# Side-chain chemistry at an antibody interface with a DUF1264 protein

The site on this DUF1264-domain-containing protein from Eurotiomycetes posed a problem of mixed chemistry. Its largely helical surface set aspartates and glutamates beside proline, leucine and isoleucine, so an antibody Fv had to cover nonpolar side chains while accommodating charges that are costly to remove from water.

Target sequence: MSDPNPEFKPLHNICEFLHALHIYADSAKQNITRYVEATHYCAHVRKDLRQCLIYDSYEKDARLIGVEYMIPKHVYLTLPDDEKKLWHSHDFEVKSGMLVLPKPEGADPEEWEKAETEAMKEVIGLYGKTWHFWQIDRGDQLPLGYPVLMGSLTEPTQIDLDPALLDRNARFGVDHEKKAENRSSIEHHDVHHHADSWWKEAKK

Starting Fv: VH: QVQLQQPGAELVKPGASVRLSCKASGYTFTESEIYWVRQRPGQGLQSIGGIYPKNGDTNFNERFKTKATLTVDKSSSIAYLQLNSLTSEDSAVYYCTRRNVSPTKKKGFYWGQGTLVTVSA VL: DIQMTQTTSSLSASLGDRVTISCRASQDLGNFVNWYQQKPDGTVKLLIYYVYKLESGVSSRFSGSGSGTDYSLTIKNLEQEDIATYFCQQTLNRVITFGGGTKLEIK

Co-folded model of the target and the binder:
Amino acid sequence: MSDPNPEFKPLHNICEFLHALHIYADSAKQNITRYVEATHYCAHVRKDLRQCLIYDSYEKDARLIGVEYMIPKHVYLTLPDDEKKLWHSHDFEVKSGMLVLPKPEGADPEEWEKAETEAMKEVIGLYGKTWHFWQIDRGDQLPLGYPVLMGSLTEPTQIDLDPALLDRNARFGVDHEKKAENRSSIEHHDVHHHADSWWKEAKK
Amino acid sequence: QVQLQQPGAELVKPGASVRLSCKASGYTFTESEIYWVRQRPGQGLQSIGGIYPKNGDTNFNERFKTKATLTVDKSSSIAYLQLNSLTSEDSAVYYCTRRNVSPTKKKGFYWGQGTLVTVSA
Amino acid sequence: DIQMTQTTSSLSASLGDRVTISCRASQDLGNFVNWYQQKPDGTVKLLIYYVYKLESGVSSRFSGSGSGTDYSLTIKNLEQEDIATYFCQQTLNRVITFGGGTKLEIK
Repeated sequence: MSDPNPEFKPLHNICEFLHALHIYADSAKQNITRYVEATHYCAHVRKDLRQCLIYDSYEKDARLIGVEYMIPKHVYLTLPDDEKKLWHSHDFEVKSGMLVLPKPEGADPEEWEKAETEAMKEVIGLYGKTWHFWQIDRGDQLPLGYPVLMGSLTEPTQIDLDPALLDRNARFGVDHEKKAENRSSIEHHDVHHHADSWWKEAKK
Repeated sequence: QVQLQQPGAELVKPGASVRLSCKASGYTFTESEIYWVRQRPGQGLQSIGGIYPKNGDTNFNERFKTKATLTVDKSSSIAYLQLNSLTSEDSAVYYCTRRNVSPTKKKGFYWGQGTLVTVSA
Repeated sequence: DIQMTQTTSSLSASLGDRVTISCRASQDLGNFVNWYQQKPDGTVKLLIYYVYKLESGVSSRFSGSGSGTDYSLTIKNLEQEDIATYFCQQTLNRVITFGGGTKLEIK
């Protein structure tokens, strides 16, 4: 062994590749849906904790734009009320077909679809806390400014998913409406009233 | 199939208010947003605002925030646009429109026939 | 409100011509642009959705293009029934807006 490399052990735990839209919480407070595509690489660091690196694409030279932590409801319920208000739900993202696990090259499409649907039964009940450091939609050449809180879409009136997902669907060969149909048997999660707080503030 | 029925005309006096109706049929009323659009004679289309009948949430184009009020009656599938403090500049055709949703495969908005509002002393 | 500008309010062309109608937005709209035709009787019809997708039953003489802040509708092989006013629409935000319209007349 002639070329010593640093240990990458924490990165070896990455086991999931997800794609979703993230919305800016501050814009949502003003009833404005501002969003970016978010490519997640997640590890299950504990039975009750997932952590994700968020990139602007799945390409080799993608920019690291943020991080996300996901926890189940029973852990979420232990948080102080002010902390609860920083977290978002995944119910709409799952049921609408917006959240996907892109099929790896060479995987059987039908077997992958079933595995993805099974994974969504757990994801629908998770609460996420997401910070982005790079507002790529501004065209910034560096990750400027303070970290910004990101959230999820929770209702179909917040944005039309069809044009929002058009390029993503083509890129990954998916149809979010078909995924919504495949997920119709998954029961809606009863989302805690402090989650997705920015959308509730918009209605005031 | 889908229909948005509006009265043909309304005559109102300056300074008064008017409430325009839009009767929806042929789809599930609570699942689609209703938007109102006005068109003054010889002019383009101006969006006024929208309402989501399921929960009553509204949005308004800036110039209409204080001029217009949007409501629905879910039991009768009727959307209402109320216009306040009418002036001659409010004389126009007022369309109700429905934002199309999957799974009908139709996109964009479905349009009512419009109500002609004339503001005249 | 997102501003939608159609600087050409009226356009005159001959049968068989190809015309392009422009629409400029005050911000990047991505795929959130539709085009409508309003006939002289006031009837409004969707032509193009999501920038370039042709609505069912609409002639393939119509096409759309654009990205960022600049979008256009193209009509080729103009026919008499194309006499209408054409509007761009943005639906990126819940607060929607239209362009001012471009009236097309046949010489």

All structures and changes in binding described here were predicted, and none was measured. Antibody residues carry the prefix HC (heavy chain) or LC (light chain), and unprefixed residues belong to the target. Numbering is sequential along each chain and follows no antibody scheme.

## 1. HC E33D + HC N59E + LC F32H + LC L92I

In the starting design, LC Phe32 lay against Tyr35, Ile159, Asp160, Pro163 and Ala164. LC Leu92 grazed Tyr35 and Ile159, HC Glu33 rested on Thr157, and HC Asn59 had no lasting contact. The combination was strongly disfavored by the calculation and gave no reliable bound arrangement. A polar histidine may have suited the mostly nonpolar patch poorly, but its effect could not be separated from the others.

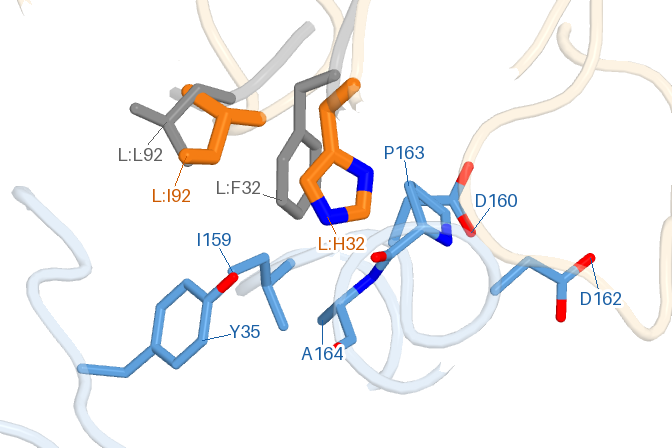
LC F32H + LC L92I are overlaid on the earlier pose near Tyr35, Ile159 and Pro163, with old side chains gray, new ones orange and target residues blue. Only one of the repeated predictions is pictured each time, with dashes for its possible hydrogen bonds; the description keeps to bonds found in a majority of the models.

## 2. LC R94L

LC Arg94, in CDR-L3, leaned on Thr157. With leucine in its place, computed binding went down sharply from the starting design. The Fv could not be placed with confidence, so contacts offered no explanation, although the position may need a side chain able to form hydrogen bonds.

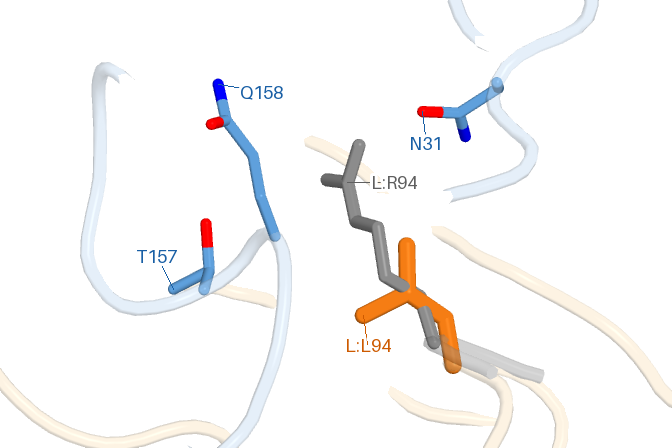
LC R94L is shown beside target Asn31, Thr157 and Gln158.

## 3. HC Y52W + LC F32V + LC Y52F + LC R94E

HC Tyr52 and LC Arg94 both touched Thr157, LC Tyr52 touched Leu166, and LC Phe32 covered the patch around Ile159. The variant came out far behind the starting design in the prediction, without a dependable pose. Lost aromatic surface at LC position 32 and an added carboxylate near an acidic site were both plausible causes.

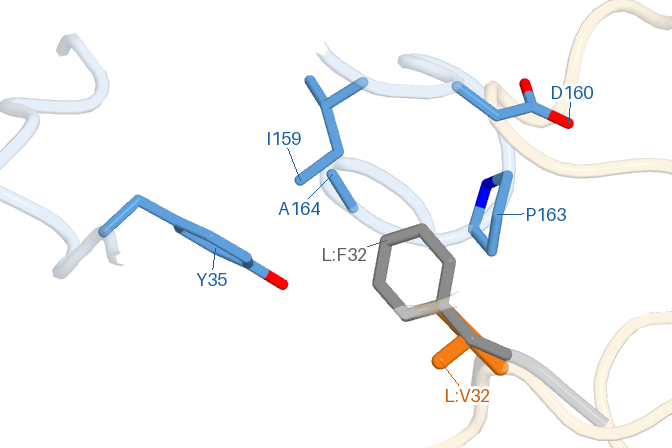
LC F32V is superimposed on the earlier pose, facing Tyr35, Ile159 and Pro163.

## 4. LC N31Y

LC Asn31, in CDR-L1, hydrogen-bonded to the Pro163 backbone and contacted Pro163 and Leu166. Tyrosine was predicted to stabilize the complex, and this variant became the best design so far.

The backbone bond was lost, but the ring lay across Pro163, Leu166 and Asp167, and the tyrosine hydrogen-bonded to Asp167. Elsewhere, hydrogen bonds appeared from HC Asn55 to Glu155 and from LC Tyr50 to Asp160. Tyrosine probably suited this spot because it could cover nonpolar surface and also reach the carboxylate beyond.

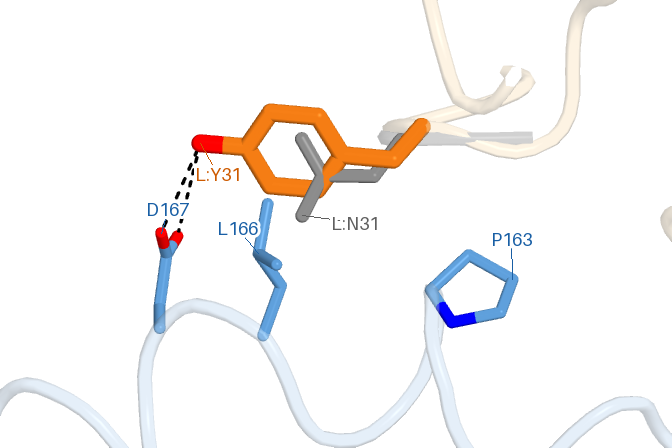
LC N31Y is shown with Pro163, Leu166 and Asp167.

## 5. LC F32W

With LC N31Y retained, the neighboring LC Phe32 contacted Tyr35, Ile159, Pro163 and Ala164. Tryptophan was predicted to destabilize the complex severely. No trustworthy pose emerged, which suggested that aromatic character was not enough and that the larger indole did not fit.

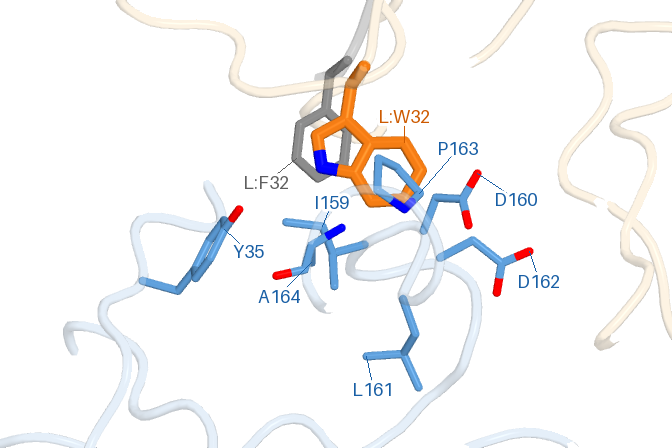
LC F32W is laid onto the earlier pose among Tyr35, Ile159, Pro163 and Ala164.

## 6. HC E33S + HC K107N + LC L92V + LC R94S

HC Lys107, in CDR-H3, formed salt bridges with Asp162 and Glu177. HC Glu33 and LC Arg94 met Thr157, the arginine also bonding to its backbone, while LC Leu92 brushed Tyr35 and Ile159. Computed binding fell far below that of the best design so far, and the pose became uncertain. Shortening all these side chains probably sacrificed both charge pairing and packing.

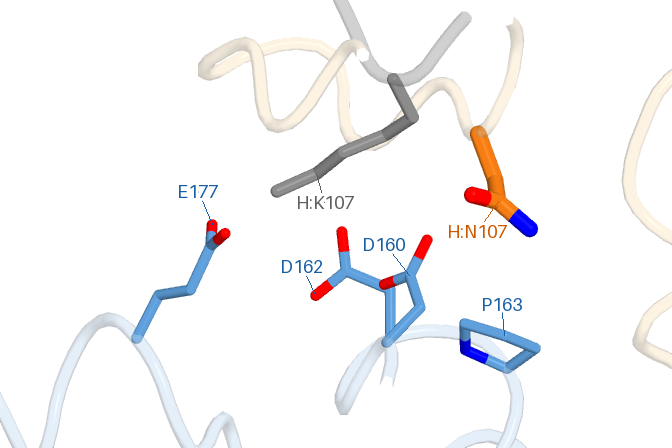
HC K107N is shown near Asp160, Asp162 and Glu177.

## 7. LC Y31R

LC Tyr31 spanned Pro163, Leu166 and Asp167 and hydrogen-bonded to the last. Arginine came out behind in the prediction, so tyrosine stayed. The arginine still touched Pro163 and Leu166 and formed a salt bridge with Asp167, but the bond between HC Asn55 and Glu155 disappeared. An ion pair on a flexible chain apparently did not make up for the packing of a rigid ring.

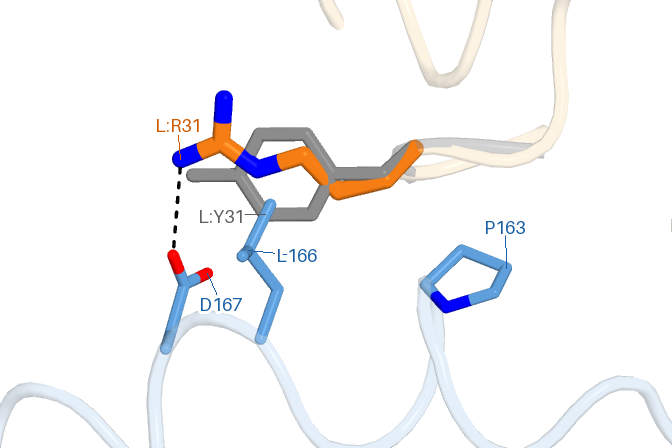
LC Y31R is drawn against Pro163, Leu166 and Asp167.

## 8. HC D57Y

HC Asp57, in CDR-H2, formed a salt bridge with Lys203 while sitting close to the like charge of Glu155. Its replacement by tyrosine was disfavored by the calculation. The ring touched Lys203 without pairing with its charge, and HC Pro103 lost contact with Glu177. The salt bridge seemed to be worth more than relief from the nearby repulsion.

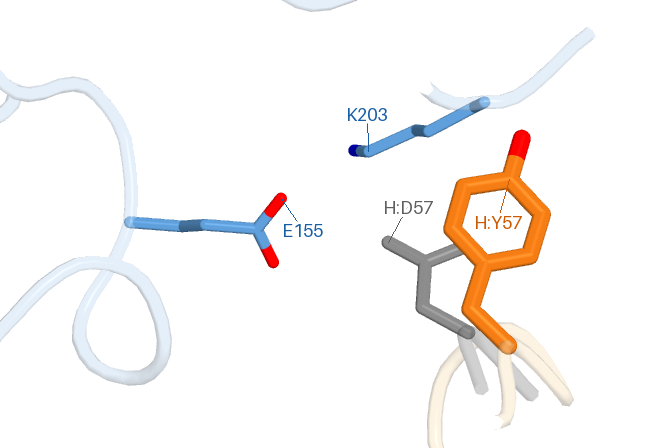
HC D57Y is shown with Glu155 and Lys203.

## 9. HC Y52F + HC D57S + HC P103V + LC F32E

HC Tyr52 contacted Thr157, HC Asp57 paired with Lys203, HC Pro103 touched Glu177, and LC Phe32 occupied its nonpolar patch. Together, the mutations were predicted to destabilize the complex greatly, and no convincing placement was found. A carboxylate facing that patch, close to Asp160, was a likely liability, as was removing the partner of Lys203.

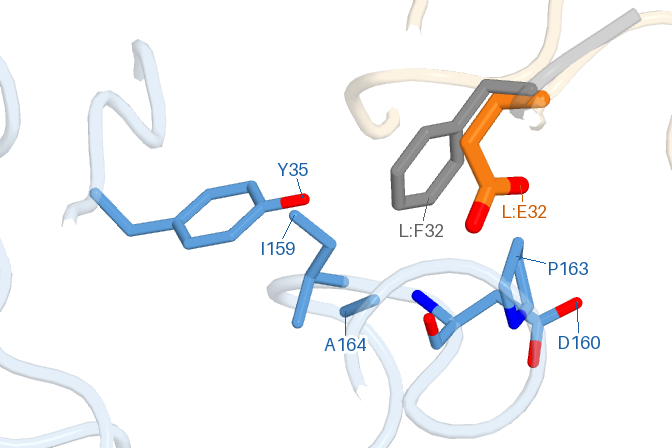
LC F32E is overlaid on the earlier pose near Tyr35, Ile159 and Asp160.

## 10. LC F32R

This trial put a positive charge where LC Phe32 met Tyr35, Ile159, Pro163 and Ala164. Computed binding went down steeply, leaving no reliable interface to inspect. Despite the surrounding acids, the position appeared to call for a nonpolar ring of phenylalanine's size, consistent with the histidine, valine, tryptophan and glutamate variants.

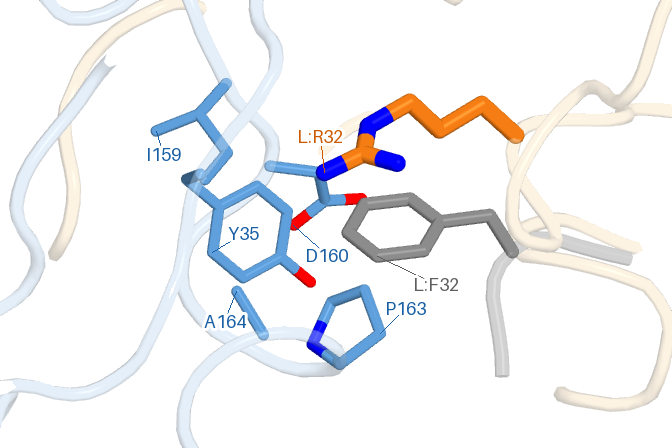
LC F32R is shown among Tyr35, Ile159, Asp160 and Pro163.

## 11. HC E33Q + HC V101L + LC E55A + LC R94Q

HC Glu33 and LC Arg94 contacted Thr157, with the arginine bonded to its backbone. HC Val101 touched Pro156, and LC Glu55 had no persistent partner on the target. The set came out ahead in the prediction, and all of it was carried forward with LC N31Y.

Both glutamines stayed against Thr157, and LC Gln94 traded the backbone bond for a hydrogen bond to target Asn31. HC Leu101 reached Thr157 and Asp160, while LC Ala55 remained out of contact. The longer nonpolar side chain, the new hydrogen bond or the removal of acids could each have helped, but none was tested alone. A positive charge at LC position 94 was evidently dispensable in this combination.

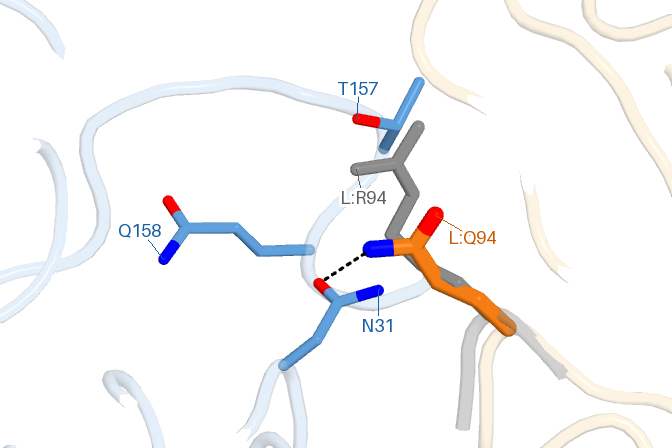
LC R94Q is shown beside target Asn31, Thr157 and Gln158.

## 12. HC L101D

HC Leu101, in CDR-H3, rested on Thr157 and Asp160. Aspartate was heavily disfavored by the calculation relative to the best design so far. It lost Thr157 and placed its carboxylate next to that of Asp160. Repulsion and reduced packing probably outweighed a new hydrogen bond from LC Asn93 to the Thr33 backbone.

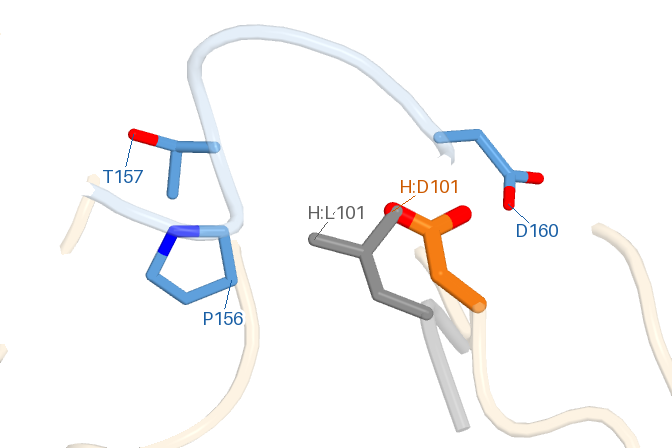
HC L101D is drawn with Pro156, Thr157 and Asp160.

## 13. HC N100D

The adjacent HC Asn100 made no steady contact with the target. Computed binding went up with aspartate, and the mutation was kept. HC Asp100 also lacked a target partner, and HC Leu101 lost its contact with Asp160, so the contacts did not explain the gain. An indirect effect on the shape of CDR-H3 was one possibility.

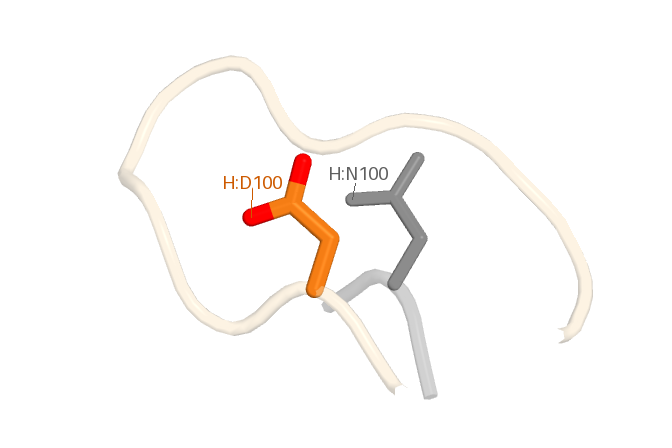
HC N100D is shown with no target residue near enough to be drawn.

## 14. HC Y52N + HC L101M + LC Y31R + LC L92Y

HC Tyr52 touched Thr157, and HC Leu101 now lay on Pro156 and Thr157. LC Tyr31 covered Pro163, Leu166 and Asp167, while LC Leu92 skimmed Tyr35 and Ile159. The variant came out far behind in the prediction and had no well-defined pose. LC Y31R had already been unfavorable alone, and losing the ring at HC position 52 or adding bulk at LC position 92 may have compounded it.

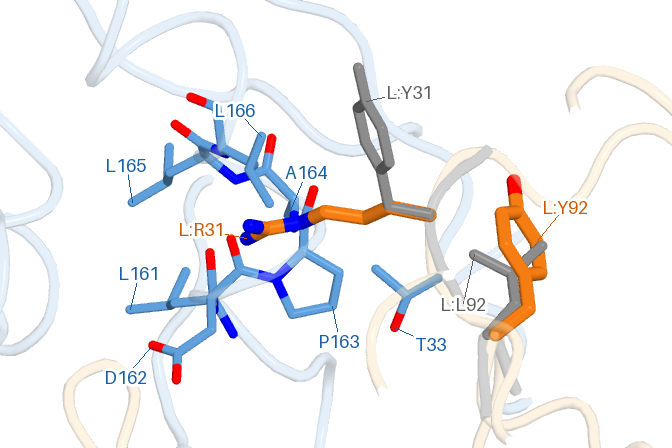
LC Y31R + LC L92Y are superimposed on the earlier pose near Thr33, Pro163, Ala164 and Leu166.

## 15. HC D57Y + HC L101F + HC K105R + LC Y50T

HC Asp57 paired with Lys203, and HC Leu101 contacted Pro156 and Thr157. HC Lys105 formed a salt bridge with Asp160 and touched Asp162, while LC Tyr50 hydrogen-bonded to both aspartates. These mutations were predicted to destabilize the complex substantially and were not retained.

HC Phe101 kept the leucine's partners, but HC Tyr57 merely touched Lys203 and HC Arg105 made no lasting contact. LC Thr50 lay on Pro163 and Leu166 without bonding to either aspartate. The lost polar interactions probably outweighed the gains elsewhere, where HC Tyr52 reached Glu155 and Pro156 and HC Asn55 bonded to Glu155.

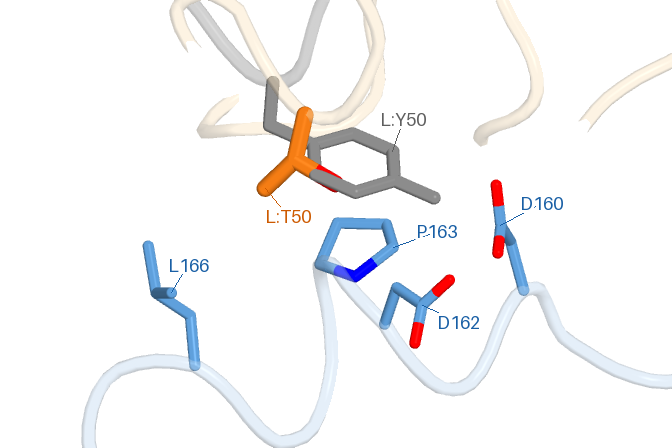
LC Y50T is shown with Asp160, Asp162, Pro163 and Leu166.

## The final design and what the predictions favored

The best design overall came from trial 13 and carried HC E33Q + HC N100D + HC V101L + LC N31Y + LC E55A + LC R94Q. It came out far ahead of the starting design in the prediction, with a confidently modelled interface.

Final Fv: VH: QVQLQQPGAELVKPGASVRLSCKASGYTFTESQIYWVRQRPGQGLQSIGGIYPKNGDTNFNERFKTKATLTVDKSSSIAYLQLNSLTSEDSAVYYCTRRDLSPTKKKGFYWGQGTLVTVSA VL: DIQMTQTTSSLSASLGDRVTISCRASQDLGYFVNWYQQKPDGTVKLLIYYVYKLASGVSSRFSGSGSGTDYSLTIKNLEQEDIATYFCQQTLNQVITFGGGTKLEIK

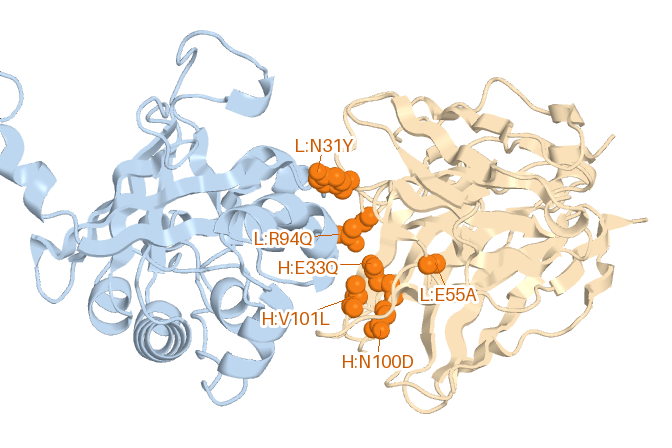
The whole final complex is shown with the target pale blue, the binder pale orange and the side chains that differ from the start as orange spheres.

The predictions favored aromatic cover for the target's nonpolar surface. This meant phenylalanine at LC position 32, against Tyr35, Ile159, Pro163 and Ala164, and tyrosine at LC position 31, reaching across Leu166 to Asp167. LC Tyr52 also rested on Leu166. Around Thr157, the preferred design used uncharged side chains: HC Gln33, HC Tyr52, HC Leu101 and the hydrogen-bonding LC Gln94.

The charged residues were best served by complementary partners, with HC Asp57 on Lys203, HC Lys105 on Asp160, HC Lys107 on Asp162 and Glu177, and LC Tyr50 bonded to Asp160 and Asp162. The two lysines and LC Tyr50 were changed only in combinations, so their individual importance remained an inference. HC Asp100 was favored without a steady target contact.

The calculations argued most directly against a larger ring or a positive charge at LC position 32, leucine at LC position 94, and an acid at HC position 101 beside Asp160. They also disfavored, less strongly, exchanging LC Tyr31 for arginine or HC Asp57 for tyrosine.